The target is a head-tail adaptor protein from Bacillota.

Target sequence: MLEVAHLFKPSTLIFNTIIHIQNRKQTIVNGAPDIDYVDADPALDYCNWKGRGGTESIQAGSLIVYDTAELTMWYRPDISERDRVLLNDDPSKVYEIINIENVEMRNQYMILKVQRVVNA

Starting minibinder sequence: MKFISRVDKYKDGDDDIYNVDVQLVDEETGELKGQVQYFIFADGEIEQNNPAGELSEEELEEILEEAIKAFEEFIQ

Here is the predicted structure of the unmutated complex.
């Protein structure tokens, strides 16, 4: 493990995709929960974006198609599951972060699994 | 153009390791032009990931200078 960690070079991936990161914030409006998304600081970041193709599920008798991807990016502590990212800073391409992995718990880079619903 | 830098400290065994991330951002548009991440190890070795974005040699030198400045301010 130690020798593998010393030989580990996170630079083998190409980070050429820009994402816009927004943190999920829950507030109370008129006594009810309200969900908002605010820009992270910094809001933009580079990642390696690997599309995983469509994933299908049946919910309440309806077919739902998810667009999923796996992102690799440099570690930052201010991203959590349920935050969202905009692919290429495009507001029409909003993905929810469903899982975050801090690779080998080393705080060097992280893998995000993200998804959006393609059909409603 | 402006720099946005972050320094994070974490442990690897008994050693401190520092992750220094520097972004070069267009002040007028807010667009991210490039980004470089550095790891500064306990023995003083600095490693960097491949630069992201289209950065000139001059911009890479400026980013490194900013990374060192941010690191030094962090550990004062």
């Amino acid at each position: 493990m130690l020798e593998v960690a010393h030989l580990f070079k996170p630079s083998t991936l190409i980070f050429n995709t820009i994402i816009h990161i927004q943190n999920r914030k829950q507030t109370i409006v008129n006594g009810a929960p309200d969900i908002d998304y605010v820009d992270a600081d910094p809001a933009l970041d580079y990642c390696n974006w690997k599309g995983r193709g469509g994933t299908e599920s049946i919910q309440a008798g309806s077919l739902i198609v998810y667009d999923t991807a796996e992102l690799t990016m440099w570690y930052r502590p201010d991203i959590s599951e349920r935050d969202r990212v905009l692919l290429n800073d495009d507001p029409s391409k909003v993905y929810e972060i469903i899982n975050i992995e801090n690779v080998e718990m080393r705080n060097q880079y992280m893998i995000l699994k993200v998804q959006r619903v393609v059909n409603a | 153009m402006k720099f946005i830098s972050r320094v994070d400290k974490y442990k690897d065994g008994d050693d401190d390791i520092y992750n220094v991330d520097v972004q070069l951002v267009d002040e007028e548009t807010g667009e991210l032009k490039g980004q470089v991440q550095y790891f500064i190890f306990a023995d003083g070795e600095i490693e960097q990931n491949n630069p992201a974005g289209e950065l000139s040699e001059e911009e890479l030198e400026e980013i490194l200078e900013e990374a060192i400045k941010a690191f030094e301010e962090f550990i004062q």

All structures and binding effects here are computed, not measured, and may be mistaken.

## Mutant 1

The binder receives D8F, Y10A and Q35M. Asp8 rests against target Pro77 and Tyr10 against target Asn107, while Gln35 hydrogen-bonds to target Asp45 and touches Trp74. The predicted binding verdict is a large improvement, and all three mutations are carried forward.

Phe8 spreads across target Tyr75, Arg76 and Pro77, Ala10 still meets Asn107, and Met35 lies against Tyr46. Binder Lys9 and Lys11 gain backbone hydrogen bonds to target Asn107 and Arg106, and binder Arg6 pairs with Asp45. Better nonpolar packing and a closer first strand may both contribute, but no mutation is isolated.

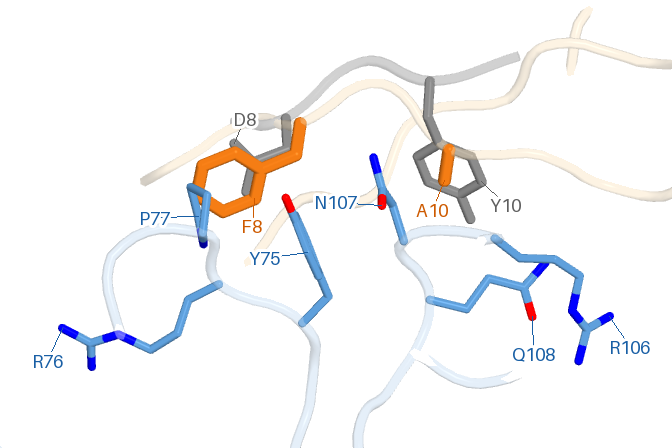
Y10A and D8F near target Tyr75–Pro77 and Arg106–Gln108, with old side chains in gray, new ones in orange and target residues in blue. The close-ups each come from a single predicted structure, whose polar contacts are dashed; the text follows the consensus of the predictions, so the two can differ.

## Mutant 2

F8L replaces the binder ring covering target Tyr75, Arg76 and Pro77. Modeled binding drops sharply.

Leu8 reaches Tyr75 and Pro77 but not Arg76, and binder Arg6 loses its contacts with target Pro42 and Asp45. Hydrophobic character alone seems insufficient, perhaps because branched leucine fits this surface less well.

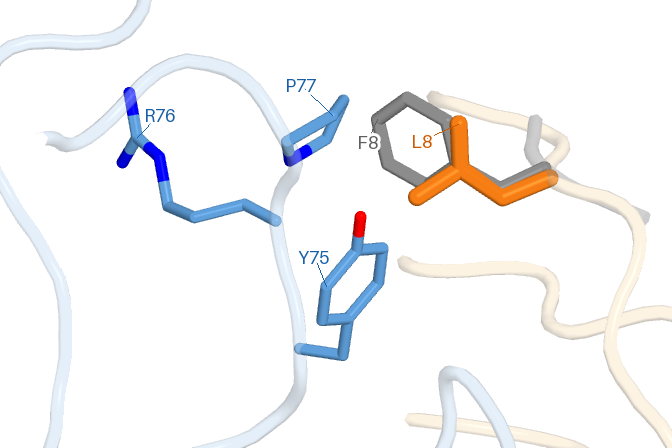
F8L beside target Tyr75, Arg76 and Pro77.

## Mutant 3

E47D shortens a binder side chain that grazes target His6, Lys9 and Pro10. The modeled complex suggests that this loosens binding.

Asp47 makes no lasting target contact, and binder Arg6 shifts from target Asp45 to Asp78. The charge is conserved, so the likely cost is reach toward target Lys9.

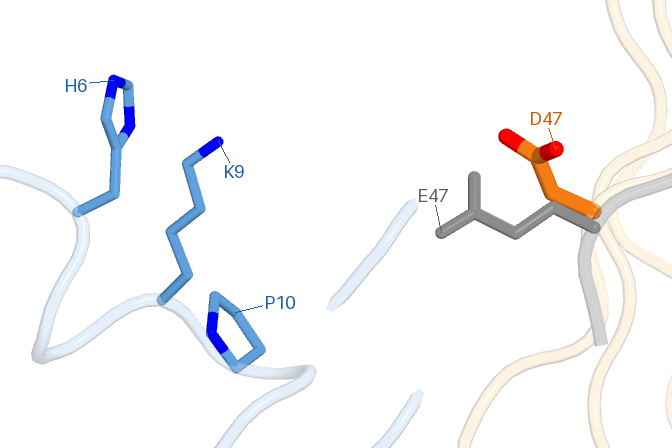
E47D with target His6, Lys9 and Pro10.

## Mutant 4

M35H and F41E alter binder Met35, which lies against target Tyr46, and Phe41, which has no stable target contact. The computed verdict is greatly reduced binding.

His35 keeps Tyr46 and adds a hydrogen bond to target Asp45, while Glu41 stays off the target. These contacts do not explain the loss; removing Phe41 could disturb the binder's own packing.

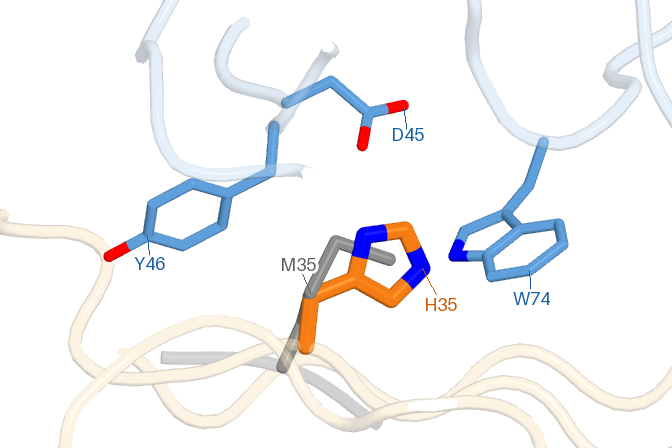
M35H with target Asp45, Tyr46 and Trp74.

## Mutant 5

Q37N shortens the binder amide that touches target Trp74. Predicted binding goes up, and the mutation is kept.

Asn37 still meets Trp74, and the shorter chain may settle more easily against the indole ring. Binder Arg6 switches from target Asp45 to Asp78, but it also does so in mutant 3, so the switch is a poor explanation.

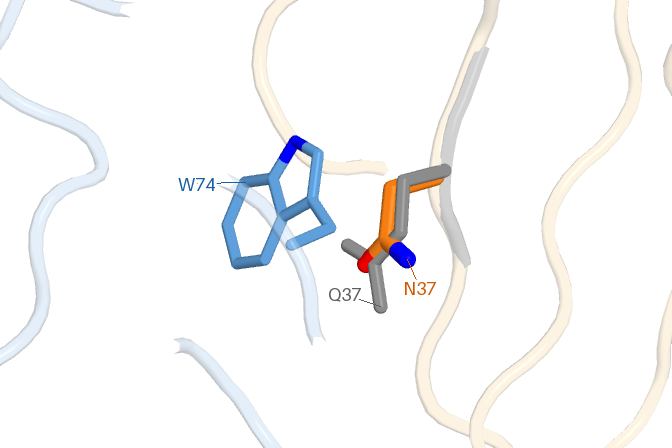
Q37N beside target Trp74.

## Mutant 6

F8Q puts a polar amide in place of the binder ring on target Tyr75, Arg76 and Pro77. Predicted association is strongly disfavored relative to the best design so far.

The mutant cannot be placed reliably on the target. Glutamine presumably lacks the nonpolar surface that anchors the first strand here.

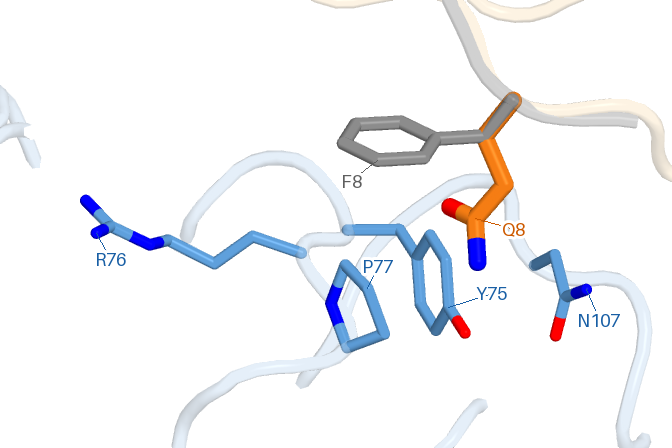
F8Q, laid onto the earlier design's pose, with target Tyr75, Arg76, Pro77 and Asn107.

## Mutant 7

The binder receives D12G and Q23M. Asp12 brushes target Gln108, while Gln23 touches target Pro42 and hydrogen-bonds to the Leu44 backbone. The predicted binding verdict is much worse.

Gly12 leaves the target, and Met23 contacts Tyr46 instead. Methionine cannot replace the amide's hydrogen bond, and glycine may loosen the strand; either could be responsible.

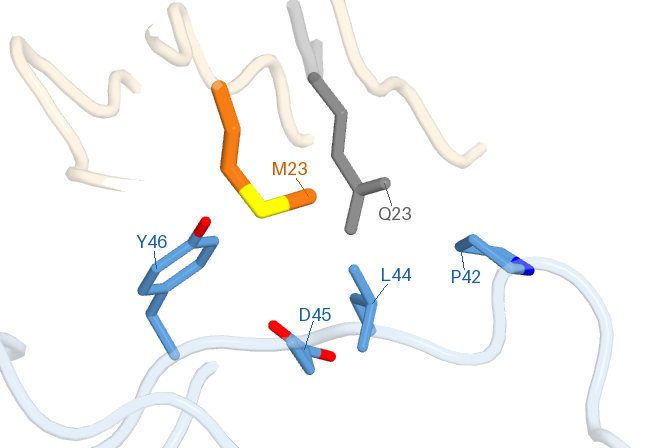
Q23M with target Pro42, Leu44, Asp45 and Tyr46.

## Mutant 8

F8V, A10N and G53Y change binder Phe8 on target Tyr75–Pro77, Ala10 on target Asn107, and Gly53, which skims target Tyr46. Modeled binding falls steeply.

No dependable binding arrangement emerges. A small, branched residue at position 8 would fit the loss seen with leucine, though the added bulk at 10 and 53 may also matter.

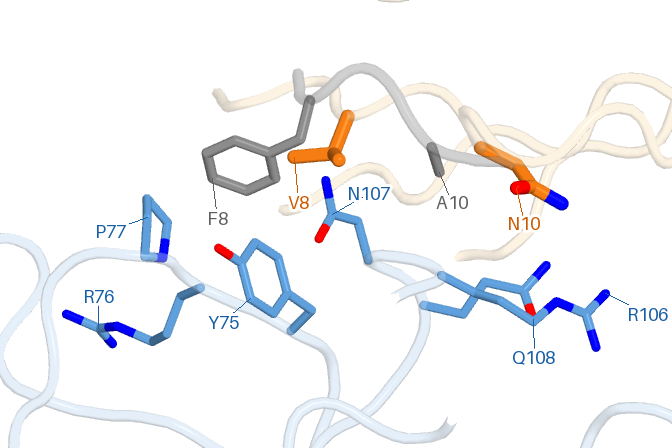
A10N and F8V with target Tyr75–Pro77 and Arg106–Gln108.

## Mutant 9

The binder receives L32I, F39Q and E47K. Leu32 lies along target Leu44, Asp45 and Tyr46, Phe39 contacts target Trp74 and Gln108, and Glu47 forms a salt bridge with target Lys9. The model suggests much looser binding.

Ile32 trades Asp45 for Ile18, Gln39 only brushes Gln108, and Lys47 disengages. Lost aromatic packing and a positive charge near target Lys9 are both plausible causes.

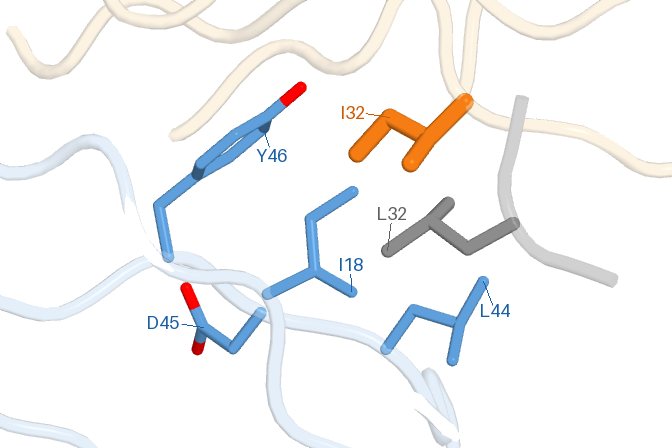
L32I with target Ile18, Leu44, Asp45 and Tyr46.

## Mutant 10

A10F, N50P and A52S replace binder Ala10 on target Asn107, Asn50 in light contact with target Ser11 and Leu13, and Ala52 on target Tyr46. The computed verdict is reduced binding.

Pro50 grazes Ser11, and Ser52 adds a hydrogen bond to the target Phe15 backbone. Phe10 moves to Gln108, while binder Lys9 and Lys11 lose backbone hydrogen bonds to Asn107 and Gln108. The ring may be pushing the strand away from this target loop.

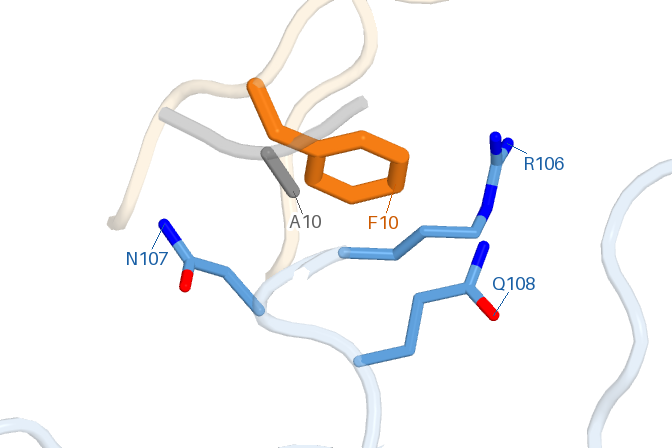
A10F with target Arg106, Asn107 and Gln108.

## Mutant 11

The binder receives R6M, K11E and A52I. Arg6 touches target Pro42 and the like-charged Arg76 and pairs with Asp78. Lys11 rests on target Arg106 and makes backbone hydrogen bonds to it and to Gln108, and Ala52 meets target Tyr46. Predicted binding goes down.

Met6 retains the packing without the salt bridge, Glu11 keeps the hydrogen bonds without the packing, and Ile52 adds target Phe15. The losses at 6 and 11 may outweigh that addition.

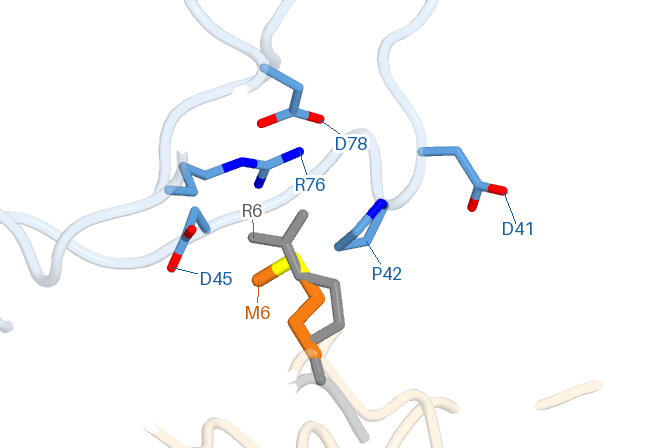
R6M with target Asp41, Pro42, Asp45, Arg76 and Asp78.

## Mutant 12

F8M, F41Y and N49S alter binder Phe8 on target Tyr75–Pro77, Phe41, which has no persistent target contact, and Asn49 on target Trp74. Predicted association is about on par with the best design so far, and the mutations are not kept.

Met8 touches only Tyr75, Tyr41 remains off the target, Ser49 keeps Trp74, and binder Arg6 regains target Asp45. Flexible methionine may adapt where leucine cannot, or the other mutations may compensate; the contacts do not settle this.

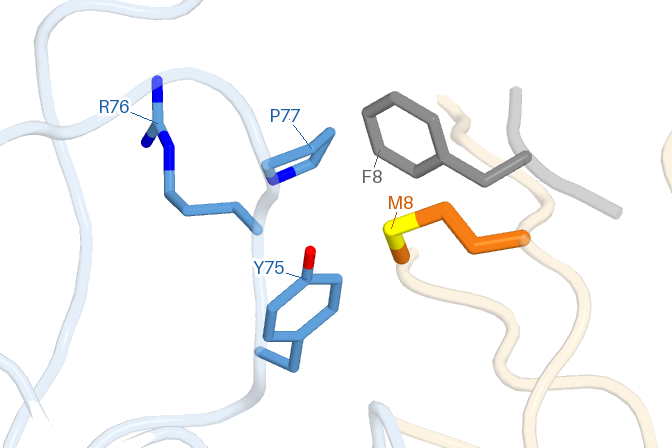
F8M with target Tyr75, Arg76 and Pro77.

## Mutant 13

K11P replaces the binder lysine that rests on target Arg106 and whose backbone bonds to Arg106 and Gln108. The predicted binding verdict is worse.

Pro11 touches Arg106 and Asn107, but those hydrogen bonds disappear. Proline has no backbone NH and constrains the strand, which probably spoils the pairing.

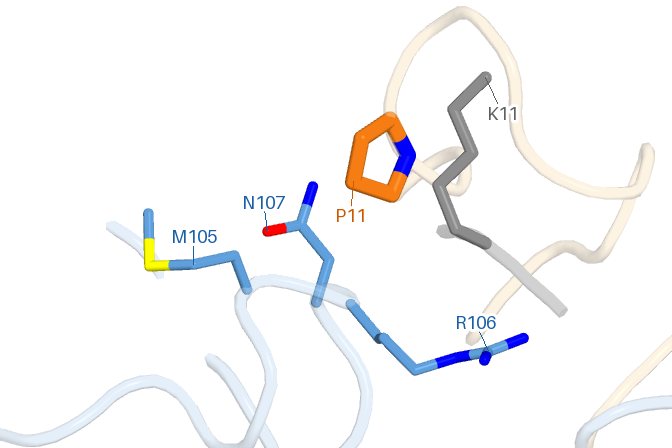
K11P, with the old binder laid onto the new pose, near target Met105, Arg106 and Asn107.

## Mutant 14

M35W, N50Q and A52L enlarge binder Met35 and Ala52, both on target Tyr46, and Asn50, which skims target Ser11 and Leu13. Modeled binding drops sharply.

The position of the binder becomes uncertain. Crowding around Tyr46 is a possible cause, although no mutation can be singled out.

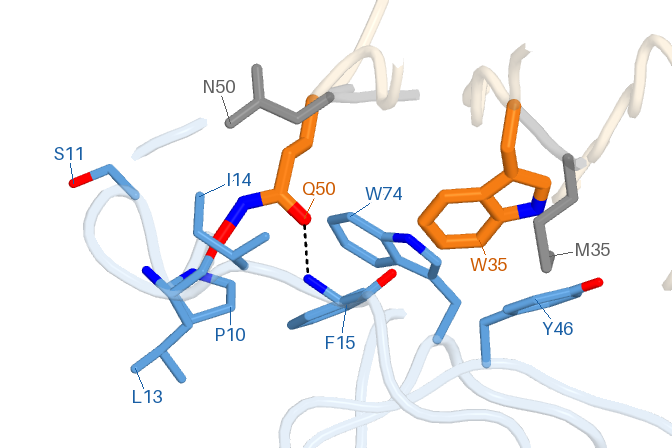
N50Q and M35W with target Pro10, Ser11, Leu13–Phe15, Tyr46 and Trp74.

## Mutant 15

The binder receives A10M, D21G and N37G. Ala10 contacts target Asn107, Asp21 grazes target Trp74 and Tyr75, and Asn37 rests on Trp74. The model suggests far weaker binding.

No trustworthy placement is found. The glycines strip side chains from around Trp74 and may destabilize the binder's sheet, while Met10 may crowd Asn107.

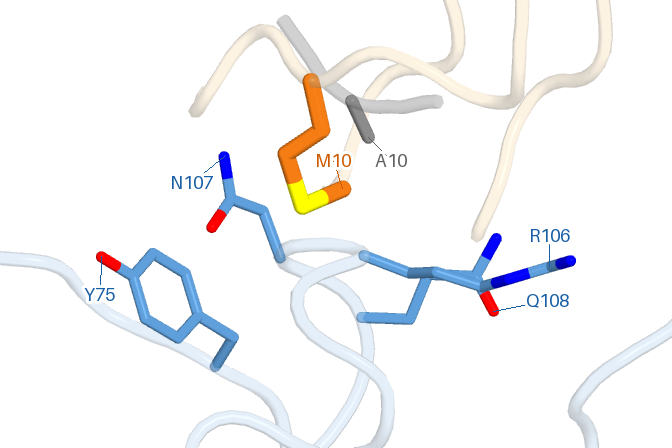
A10M with target Tyr75 and Arg106–Gln108.

## Mutant 16

N50R and A52S change the binder loop, where Asn50 brushes target Ser11 and Leu13 and Ala52 meets target Tyr46. The computed verdict is improved binding, and both mutations are carried forward.

Arg50 makes only light contacts, now including target Ile14. Ser52 keeps Tyr46 and hydrogen-bonds to the Phe15 backbone, while the backbone of binder Gly53 bonds to target Asn16. These bonds plausibly secure the loop, but they also appear in mutant 10, so they do not guarantee a gain.

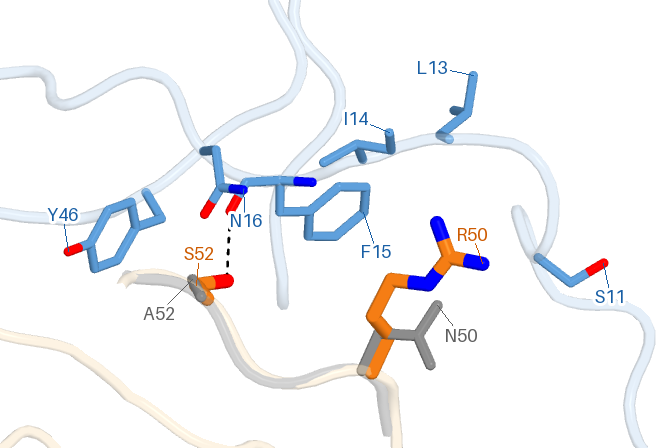
A52S and N50R with target Ser11, Leu13–Asn16 and Tyr46.

## Mutant 17

The binder receives M35K, A42E and R50P. Met35 lies against target Tyr46, Ala42 has no regular target contact, and Arg50 skims target Ser11, Leu13 and Ile14. Predicted binding stays about level, and the mutations are not kept.

Lys35 preserves the Tyr46 contact and forms a salt bridge with target Asp45, Glu42 stays clear, and Pro50 rests on Ser11. Lysine's long aliphatic stem may stand in for methionine, and Arg50 appears replaceable in this combination.

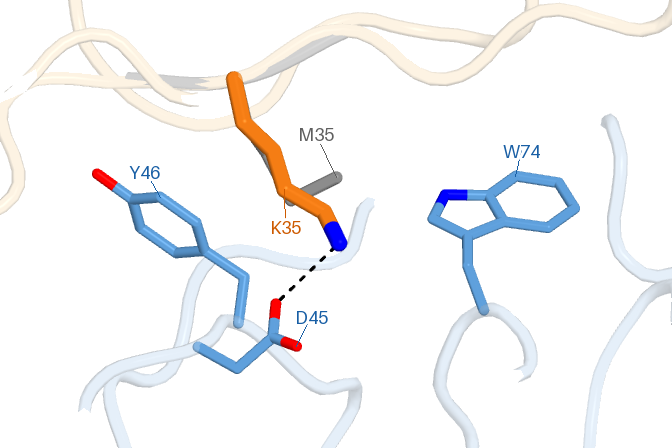
M35K with target Asp45, Tyr46 and Trp74.

## Best design and target preferences

Mutant 16 is the best overall. It carries D8F, Y10A, Q35M, Q37N, N50R and A52S, and is predicted to bind far better than the starting design, with a confidently modeled interface.

Final sequence: MKFISRVFKAKDGDDDIYNVDVQLVDEETGELKGMVNYFIFADGEIEQNRPSGELSEEELEEILEEAIKAFEEFIQ

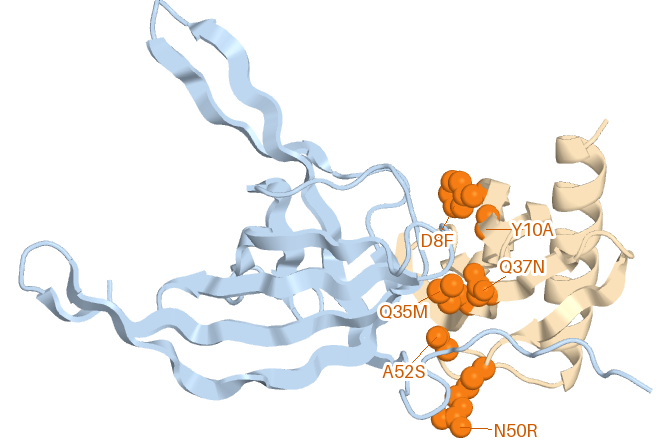
The whole final complex, with the target in pale blue, the binder in pale orange and side chains that differ from the start as orange spheres.

On the binder's first strand, the predictions favor phenylalanine at position 8 against target Tyr75–Pro77, with methionine tolerated in one combination. They also favor a small residue at 10 and a backbone at 9 and 11 free to hydrogen-bond with target Arg106–Gln108.

Around target Trp74, the favored design has a short amide at binder position 37 and an aromatic ring at 39. Target Tyr46 takes Leu32, a long unbranched side chain at 35, and serine at 52, which also bonds to the target Phe15 backbone. Binder Gln23 bonds to the target Leu44 backbone, Arg6 pairs with target Asp45 or Asp78, and Glu47 is long enough to reach target Lys9.

Single mutations argue against leucine or glutamine at binder position 8, proline at 11 and aspartate at 47. With less certainty, since the evidence comes from combined mutations, the predictions disfavor larger residues at 10, rings at 35, glycine in the strands, and a charge at 41 or a reversed charge at 47.